User: The target is a VOC domain-containing protein from Actinocatenispora, possibly one domain of a longer protein. The binder is a 66-residue minibinder.
Target: MRYHHDDAKERAMAEWAKRIGALNLMVDDLAAMKRFYRDTFDLAPLDEDADTLIYQLGDLYLALRSDPAHQPSPTDQAALARIGVGQLALPVEDVDETAAELQRRGVTLLSAPADLAWGIRTATFADPAGYVWEISQDSD
Starting design: MERYVFYNIFRSKDGSKVEALRISIDEDLENNPDVERALEVASEFYGDSDSYYEFLKRTLRVIREN

Modelled complex:
Amino acid sequence: MRYHHDDAKERAMAEWAKRIGALNLMVDDLAAMKRFYRDTFDLAPLDEDADTLIYQLGDLYLALRSDPAHQPSPTDQAALARIGVGQLALPVEDVDETAAELQRRGVTLLSAPADLAWGIRTATFADPAGYVWEISQDSD
Amino acid sequence: MERYVFYNIFRSKDGSKVEALRISIDEDLENNPDVERALEVASEFYGDSDSYYEFLKRTLRVIREN
């Protein structure tokens, strides 16, 4: 009794609840994005060809499609937010040290480290395609 | 059987229009109303929906292989 009936029901509900997420983004310069992710995050793609780079960040996939006519714009993030995609968030141990390291790597911050509600400290920056990243830590 | 949700951003060539769409995938991309809507946007914004469809296919294939 315990092995099939309960297993199948539990397994079926868990499988129906699972979803694998991907963020499919337009970028105008894949080479610049590849260099940025390498230099900023030490991140290499899972897959690439002439028009596509695919990365994995934890449980989320990032799929970048080349469109040379696409102009970088911070308003792309607002459109993503309307369908439930927040900022690209990276939890870190120390936002101030990470922000300083990003600046040494040549990244210009959009927002300097600051405390927000609920005891969270954040800083933000943009990638070459104009998508906004957030680093965050719990404030002690 | 795995289910997928793709979050897609589209920006017209002159930057004047932005669209964002969610695509829910239960098995594949065929006969999927969310995919049909995304391809309509790609056709309007880029004049080429076939290459966007190939991009979706590649993304799904890579996820399934990893």
């Amino acid at each position: 009794m315990r092995y099939h009936h309960d297993d199948a029901k539990e397994r079926a509900m868990a499988e129906w609840a699972k979803r694998i997420g991907a963020l499919n983004l337009m970028v105008d310069d894949l080479a610049a994005m590849k260099r940025f992710y390498r230099d900023t995050f030490d991140l290499a793609p899972l897959d690439e060809d002439a028009d596509t780079l695919i990365y994995q960040l934890g449980d989320l996939y990032l799929a970048l499609r080349s469109d040379p006519a696409h102009q970088p714009s911070p308003t792309d993030q607002a459109a993503l937010a309307r369908i439930g995609v927040g900022q690209l968030a990276l939890p870190v141990e120390d936002v101030d040290e990470t922000a300083a390291e990003l600046q040494r790597r040549g990244v210009t911050l959009l927002s300097a480290p600051a405390d927000l509600a609920w005891g969270i400290r954040t800083a933000t920056f943009a990638d070459p395609a104009g998508y906004v990243w957030e680093i965050s830590q719990d404030s002690d | 059987m795995e289910r997928y949700v793709f979050y897609n951003i589209f920006r017209s060539k002159d930057g004047s229009k932005v669209e964002a769409l969610r695509i829910s995938i239960d098995e594949d991309l065929e006969n999927n109303p969310d995919v049909e809507r995304a391809l309509e946007v790609a056709s309007e914004f880029y004049g080429d929906s076939d290459s966007y469809y190939e991009f979706l296919k590649r993304t799904l294939r890579v996820i399934r292989e990893n």
How does the starting design sit?

Model: Its first strand, residues 5 to 9, runs beside the target's Ile20 to Leu25 and pairs with it backbone to backbone. Ile9 packs on the target's Leu25, Leu80 and Tyr131, while Arg11 reaches the target's Asp76. The second helix covers another patch: Phe55 lies over the target's Thr52, Ala63 and Leu64, Arg58 forms salt bridges with Asp47 and Asp49, and Val62 and Ile63 pack near Ile54 and Tyr61. The structures are computed, and so is every change in binding described here; none of it is measured. This design is the first baseline, and each step is compared with the best design so far.

User: Take Glu2Asp + Arg11Asp. Would that variant bind the target better or worse than the baseline?

Model: Far worse, by prediction, so the baseline stays. Arg11 packs on the target's His70, hydrogen-bonds to Ser73 and Thr75, and forms a salt bridge with Asp76. Glu2 only grazes Ile20. With both edits, the model no longer places the binder with confidence. A likely factor is charge, since Asp11 would bring a negative group towards the target's negative Asp76, but the pair doesn't isolate either edit.

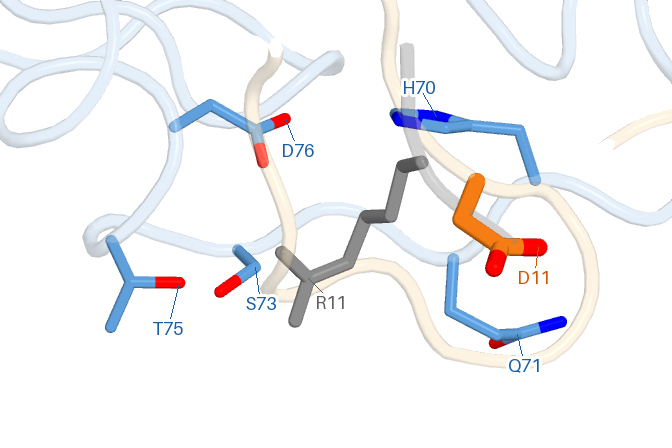
Arg11Asp near the target's His70, Ser73, Thr75 and Asp76, laid onto the earlier pose, with the old side chain gray, the new one orange and target residues blue. Each close-up shows one of several predicted models, with close polar atoms joined by dashes; only those that persist from model to model count as bonds in the text.

User: Statement: Phe6Glu + Leu56Ala would impair recognition of the target. True?

Model: True; recognition is predicted to be strongly impaired, and the baseline is kept. Phe6 packs on the target's Ala22, and Leu56 lies lightly against Asn24. The variant has no reliable modelled placement. Glu6 probably suits this spot poorly because it puts a charge where a nonpolar ring meets a nonpolar residue, though Leu56Ala may contribute.

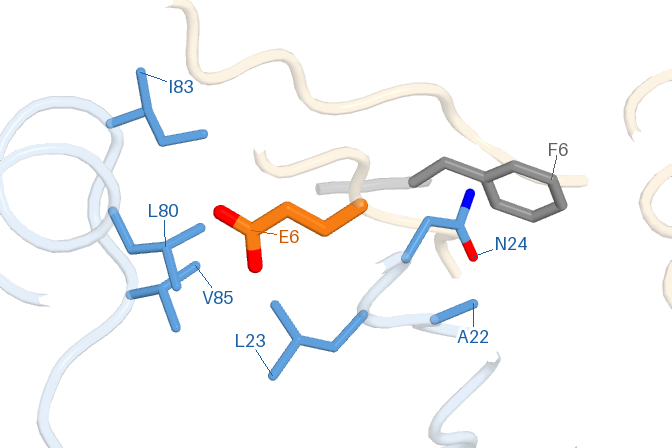
Phe6Glu laid onto the earlier pose, with the target's Ala22, Leu23, Asn24 and Ile83 among the residues drawn.

User: Is the Ile9Asn + Phe55Glu variant worth synthesizing if my goal is tighter binding?

Model: No, it is predicted to bind far worse, and the baseline stands. Ile9 packs on the target's Leu25, Asp76, Leu80 and Tyr131, and its backbone pairs with Asn24. Phe55 covers Asn24, Thr52, Ala63, Leu64 and Arg65. Both edits swap a nonpolar side chain for a polar or charged one at a well-packed position, which probably explains why the model can't settle on a pose. Their separate shares are unknown.

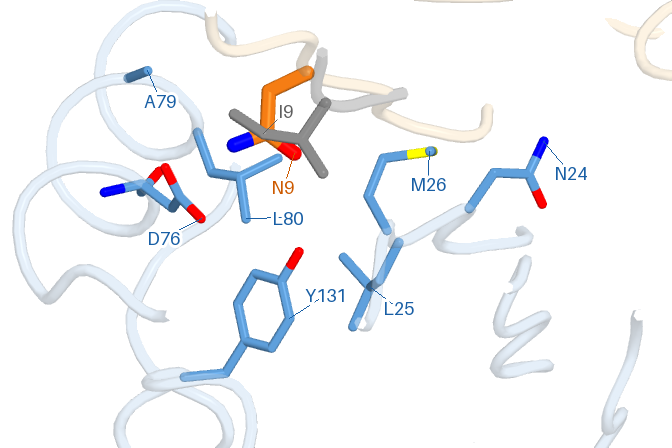
Ile9Asn laid onto the earlier pose, with the target's Asn24, Leu25, Leu80 and Tyr131 among the residues drawn.

User: How is the thermodynamic favourability of binding affected by Leu21Val + Leu56Ile?

Model: It is predicted to be about unchanged, so neither edit is carried forward. Leu21 only brushes the target's Ile83 and Leu56 only brushes Asn24; Val21 and Ile56 make no steady contact at all. Ile9 also stops packing on Asp76. The likely reason for the small effect is that both edits exchange one nonpolar side chain for another at the margin of the interface.

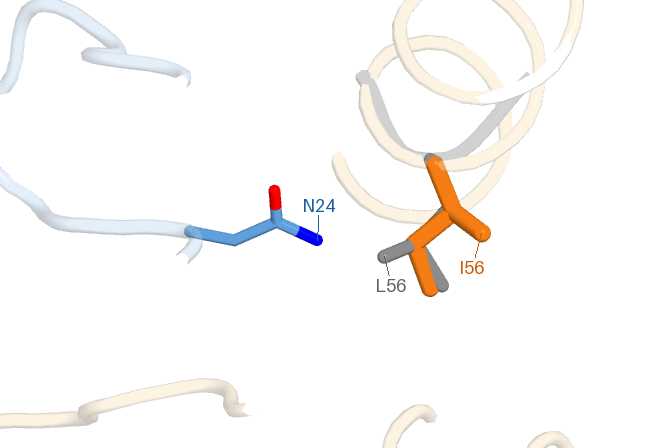
Leu56Ile beside the target's Asn24.

User: Gain, loss or no change from Ala20Arg + Thr59Val?

Model: Gain, by prediction, and both edits enter the new baseline. Ala20, on the second strand, packs on the target's Ala79 and Ile83, whereas Arg20 touches Ile83, Gly84 and Val85 only lightly. Residue 59 packs on Ala63 before and after. Nearby, Arg11 now hydrogen-bonds to the backbone of the target's Met26 and Ala129, and Ile9 gains Val85 but loses Asp76. Tyr7 gives up Ile83 and Val85. With contacts moving both ways, the gain isn't clearly explained.

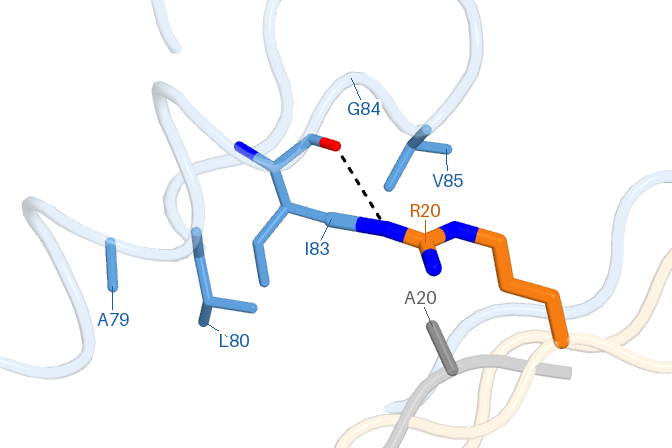
Ala20Arg near the target's Ala79, Leu80, Ile83, Gly84 and Val85.

User: Does the Ser51Tyr + Ile63Leu variant show enhanced affinity over the baseline?

Model: No, its predicted affinity is greatly diminished, and the baseline is unchanged. Ser51 only skims the target's Arg65, while Tyr51 packs on Met26, Arg65, Asp67 and Pro68. Leu63 keeps the target's Tyr61 but trades Ile20 for Gly21. Arg11 loses its hydrogen bond to the backbone of Met26, Tyr46 loses Asp67, and Tyr52 loses Arg65. These losses may matter, but the contacts don't account for so large a drop, and the pair leaves open which edit is responsible.

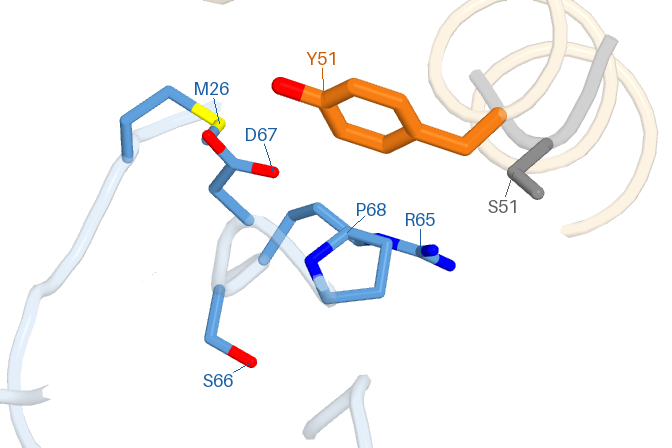
Ser51Tyr near the target's Met26, Arg65, Ser66, Asp67 and Pro68.

User: Would the Lys13Arg + Ser24Glu variant bind better or worse than the baseline?

Model: Better, by prediction, and both edits join the baseline. Lys13, in a loop, lies loosely near the target's Ala69, His70 and Gln71. Arg13 forms a salt bridge with Asp67. Residue 24 has no steady target contact in either form. The new pairing of opposite charges at Asp67 is a plausible source of the gain, though Ser24Glu isn't tested apart from it.

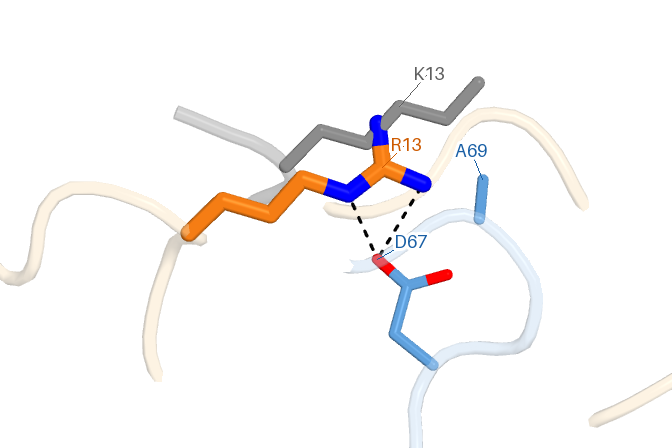
Lys13Arg near the target's Asp67 and Ala69.

User: Statement: Arg11Lys + Val62Ala would impair recognition of the target. True?

Model: True, recognition is predicted to be impaired, so the baseline holds. Arg11 now bridges to the target's Asp28, hydrogen-bonds to the backbone of Met26 and Ala129, and packs on Ile83 and Tyr131. Lys11 keeps only the salt bridge. Val62 packs on Leu46, Asp47 and Ile54, while Ala62 keeps only Ile54, probably because it is smaller. Both positions lose contacts, so the blame can't be divided.

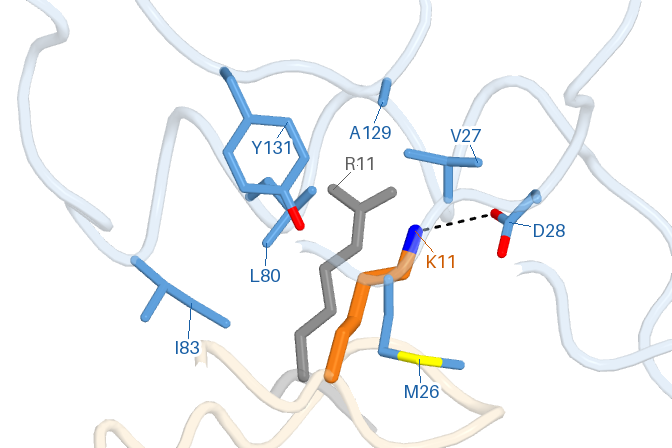
Arg11Lys near the target's Met26, Asp28, Ile83, Ala129 and Tyr131.

User: Is the Arg3Phe + Arg13Asn variant worth synthesizing if I want tighter binding?

Model: No, the prediction is much weaker binding, and the baseline stays. Arg3 pairs through its backbone with the target's Ile20; Phe3 packs on Trp16 instead. Asn13 hydrogen-bonds to His70 and packs on His70 and Pro72, but being neutral it can't replace Arg13's salt bridge with Asp67. Val5 also loses Arg19, and Arg11 loses Ile83. The missing charge pair is one likely contributor, not a proven cause.

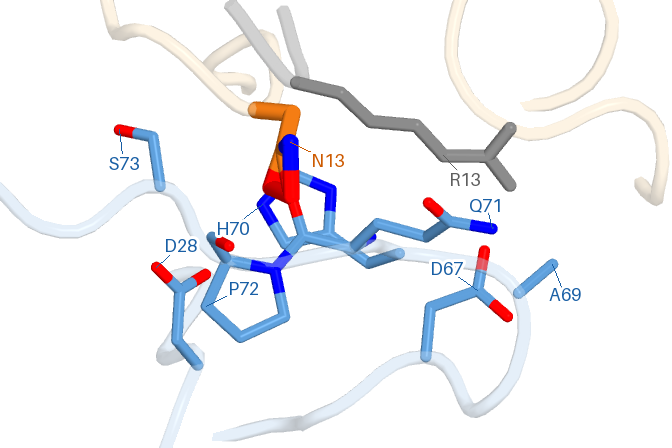
Arg13Asn near the target's Asp67, Ala69, His70 and Pro72.

User: How do Glu2Tyr + Tyr46Arg affect the thermodynamic favourability of binding?

Model: It is predicted to go down sharply, and the baseline is retained. Glu2 makes only light contact with the target's Lys18 and Ile20, while Tyr46, on the first helix, packs on Met26 and Asp67. The variant gets no dependable pose. Arg46 would carry a charge opposite to Asp67's, so charge alone doesn't explain the result; losing the aromatic ring beside Met26 may matter more.

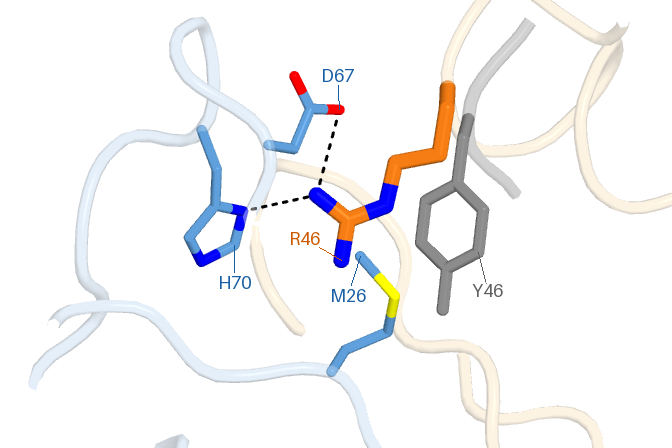
Tyr46Arg near the target's Met26, Asp67 and His70.

User: Gain, loss or no change from Val5Glu + Gly15Pro?

Model: A large loss, by prediction; the baseline remains. Val5 packs on the target's Arg19 and pairs through its backbone with Ile20 and Ala22. Gly15 has no steady target contact. The model finds no trustworthy placement for the variant. Glu5 would be opposite in charge to Arg19, so a simple charge argument fails here, and the contacts don't show which edit does the harm.

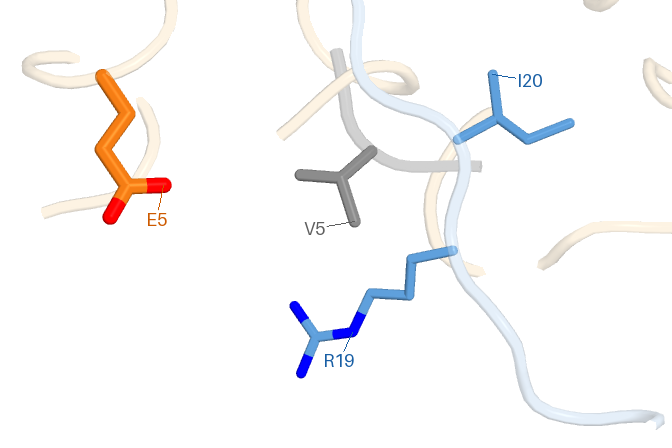
Val5Glu laid onto the earlier pose, near the target's Arg19 and Ile20.

User: Does the Arg11Phe + Leu56Val variant show enhanced affinity over the baseline?

Model: No, affinity is predicted to be far lower, and the baseline doesn't change. Phe11 packs on the target's Leu80 but gives up everything Arg11 holds: the salt bridge with Asp28, the hydrogen bonds to the backbone of Met26 and Ala129, and the packing on Ile83 and Tyr131. Val56 loses a light touch on Asn24. Arg3 and Val5 also stop pairing with Ile20. An uncharged ring can't answer Asp28, which probably accounts for part of the drop.

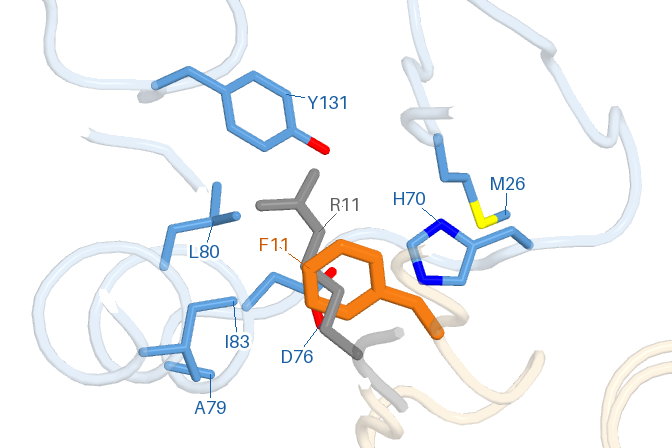
Arg11Phe near the target's Met26, Leu80, Ile83 and Tyr131, among other residues.

User: Would the Tyr7Leu + Val62His variant bind better or worse than the baseline?

Model: Far worse, by prediction, leaving the baseline in place. Tyr7 packs on the target's Leu23 while its backbone pairs with Ala22 and Asn24. Val62 packs on Leu46, Asp47 and Ile54. No pose emerges with confidence once both are changed. His62 is more polar than Val62 and probably suits Leu46 and Ile54 less well, but Tyr7Leu could be equally important.

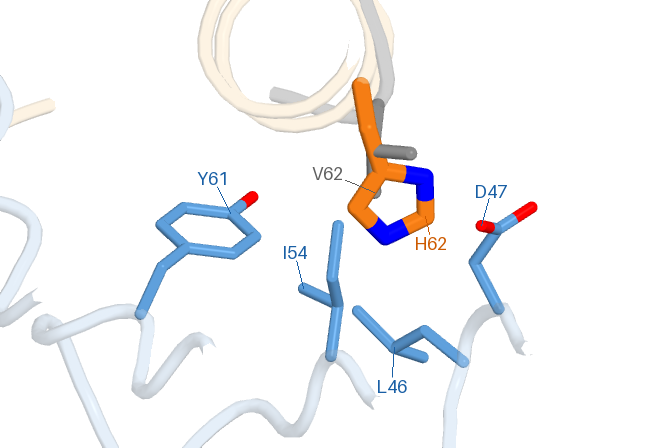
Val62His laid onto the earlier pose, near the target's Leu46, Asp47, Ile54 and Tyr61.

User: Statement: Tyr52Asn + Ile63Val would impair recognition of the target. True?

Model: True, and the predicted impairment is large; the baseline is kept. Tyr52 packs on the target's Met26, whereas Asn52 only grazes Arg65. Val63 keeps Tyr61 but, like Leu63 earlier, exchanges Ile20 for Gly21. The first strand also shifts its contacts: Arg3 and Tyr4 lose Ile20, and Val5 loses Arg19. Asn52 has no aromatic ring to cover Met26, a likely part of the problem, though the two edits aren't separated.

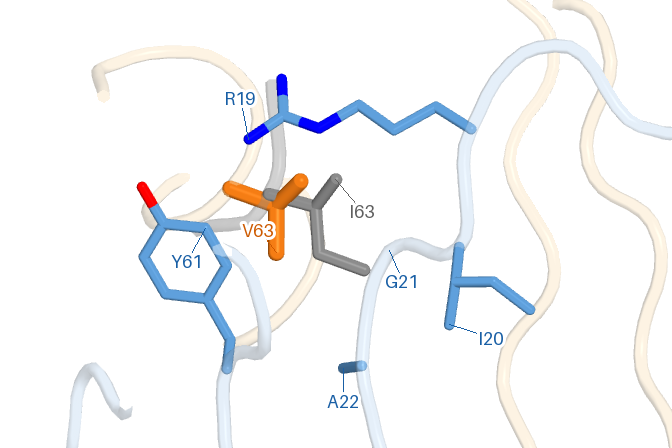
Ile63Val near the target's Arg19, Ile20, Gly21, Ala22 and Tyr61.

User: Is the Val5Leu + Ser51Trp variant worth synthesizing for tighter binding?

Model: Yes, likely worth it: binding is predicted to be better, and both edits enter the baseline. Leu5 still packs on the target's Arg19 but pairs through its backbone only with Ala22, no longer with Ile20. Ser51 barely meets Arg65, while Trp51 packs on Met26, Arg65, Asp67 and Pro68. That broad new aromatic surface probably helps. Tyr51 reaches the same four residues in a much weaker variant, so these contacts alone don't guarantee a gain.

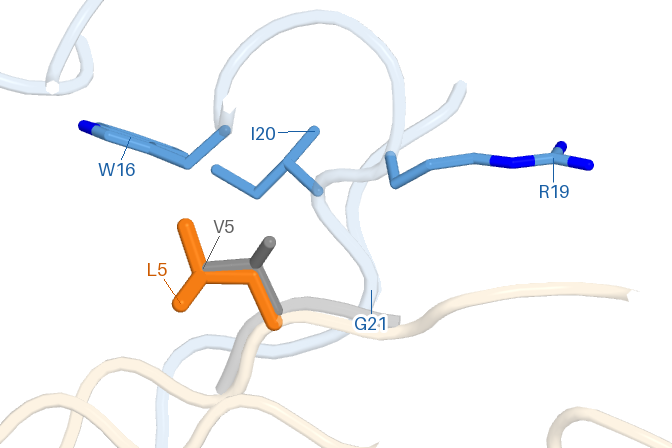
Val5Leu near the target's Trp16, Arg19, Ile20 and Gly21.

User: How is the thermodynamic favourability of binding affected by Arg11Lys + Arg58Tyr?

Model: It is predicted to be about the same, so the baseline keeps both arginines. Lys11 still packs on the target's Ile83 and hydrogen-bonds to the backbone of Ala129, but loses Tyr131. Arg58 forms salt bridges with Asp47 and Asp49. Tyr58 replaces them with a hydrogen bond to Asp47 and packing that extends to Ile54, and it keeps the bond to Glu48's backbone. The added packing may offset the lost charge pairs.

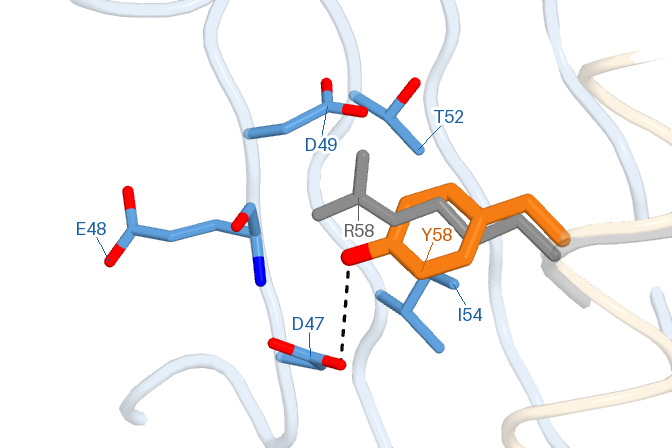
Arg58Tyr near the target's Asp47, Glu48, Asp49, Thr52 and Ile54.

User: Gain, loss or no change from Trp51Gly + Leu60Tyr?

Model: Loss, by prediction, so Trp51 and Leu60 stay in the baseline. Trp51's packing on the target's Met26, Arg65, Asp67 and Pro68 disappears, and Gly51 offers only a hydrogen bond from its own backbone to Arg65. Residue 60 has no steady target contact before or after. Asp48 gains a salt bridge with Arg65, evidently without making up the difference. The lost aromatic surface is the likeliest reason, though Leu60Tyr isn't ruled out.

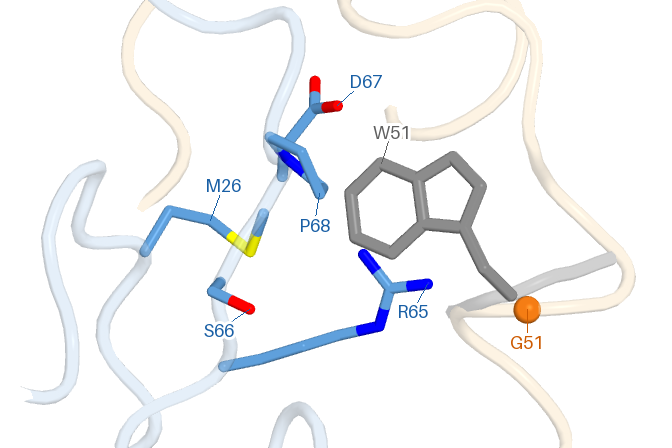
Trp51Gly near the target's Met26, Arg65, Ser66, Asp67 and Pro68.

User: Does the Arg3Tyr + Ile9Phe variant show enhanced affinity over the baseline?

Model: No, it is predicted to be greatly diminished, and the baseline stands. Ile9 packs on the target's Leu23, Leu25, Ile83, Val85 and Tyr131. Phe9 keeps the backbone pairing with Asn24 but packs only on Leu25 and Ile83. Tyr3 moves onto Ala12 and Trp16, and the whole pose shifts, costing Arg13 its contact with His70. Phe9 may simply be too large for this site, but Arg3Tyr could also drive the shift.

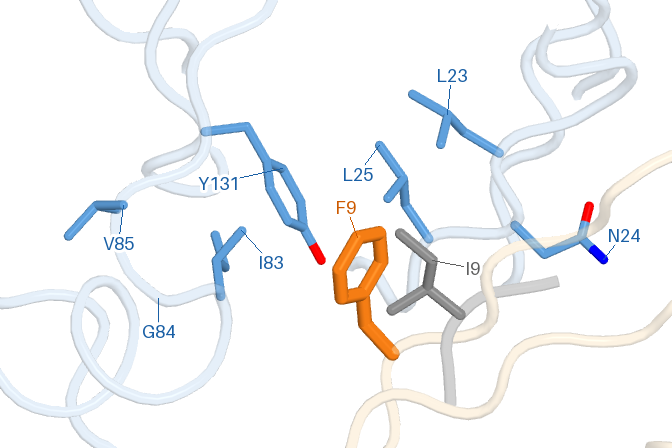
Ile9Phe near the target's Leu23, Asn24, Leu25, Ile83, Val85 and Tyr131, among other residues.

User: Which design is the overall best, then?

Model: The baseline carrying Val5Leu, Lys13Arg, Ala20Arg, Ser24Glu, Ser51Trp and Thr59Val. It is predicted to bind far better than the starting design, with a confidently modelled interface.
Best design: MERYLFYNIFRSRDGSKVERLRIEIDEDLENNPDVERALEVASEFYGDSDWYYEFLKRVLRVIREN

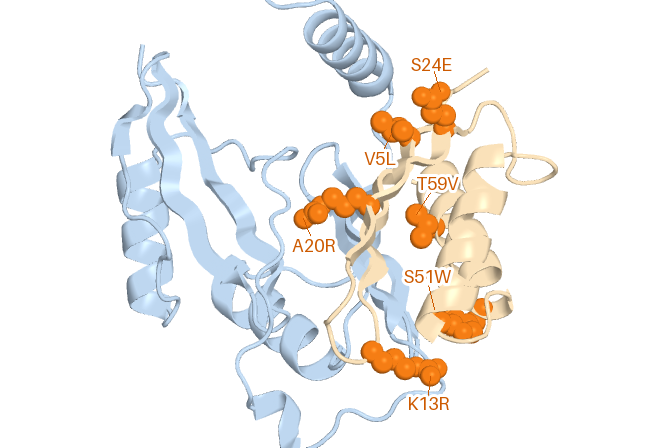
The whole complex, with the target pale blue, the binder pale orange and the side chains that differ from the start shown as orange spheres.

User: What does this target want from a binder?

Model: The predictions favor a first strand that pairs with the target's Ala22 and Asn24 and carries nonpolar or aromatic side chains: Leu5, Phe6, Tyr7 and Ile9. Polar Asn9 and bulkier Phe9 both appear in much weaker variants. At 11, a positive side chain is favored; Asp and Phe fare badly, while Lys appears in one weaker and one equal variant.

On the helices, aromatic residues at 46, 51, 52 and 55 cover Met26 and the surface around Arg65. Trp51 has the best support, since its arrival accompanies a gain and its removal a loss. Val62 and Ile63 suit the nonpolar patch by Ile54 and Tyr61, and even the close relatives Leu63 and Val63 appear in much weaker variants. Arg58 answers Asp47 and Asp49, though Tyr58 may serve as well. Arg13 suits Asp67.

What to avoid is a polar or charged side chain in the packed nonpolar spots, a negative one near Asp76, or the loss of aromatic cover over Met26. Since every step changes two residues, these remain predicted preferences for the positions, not proven effects of single edits.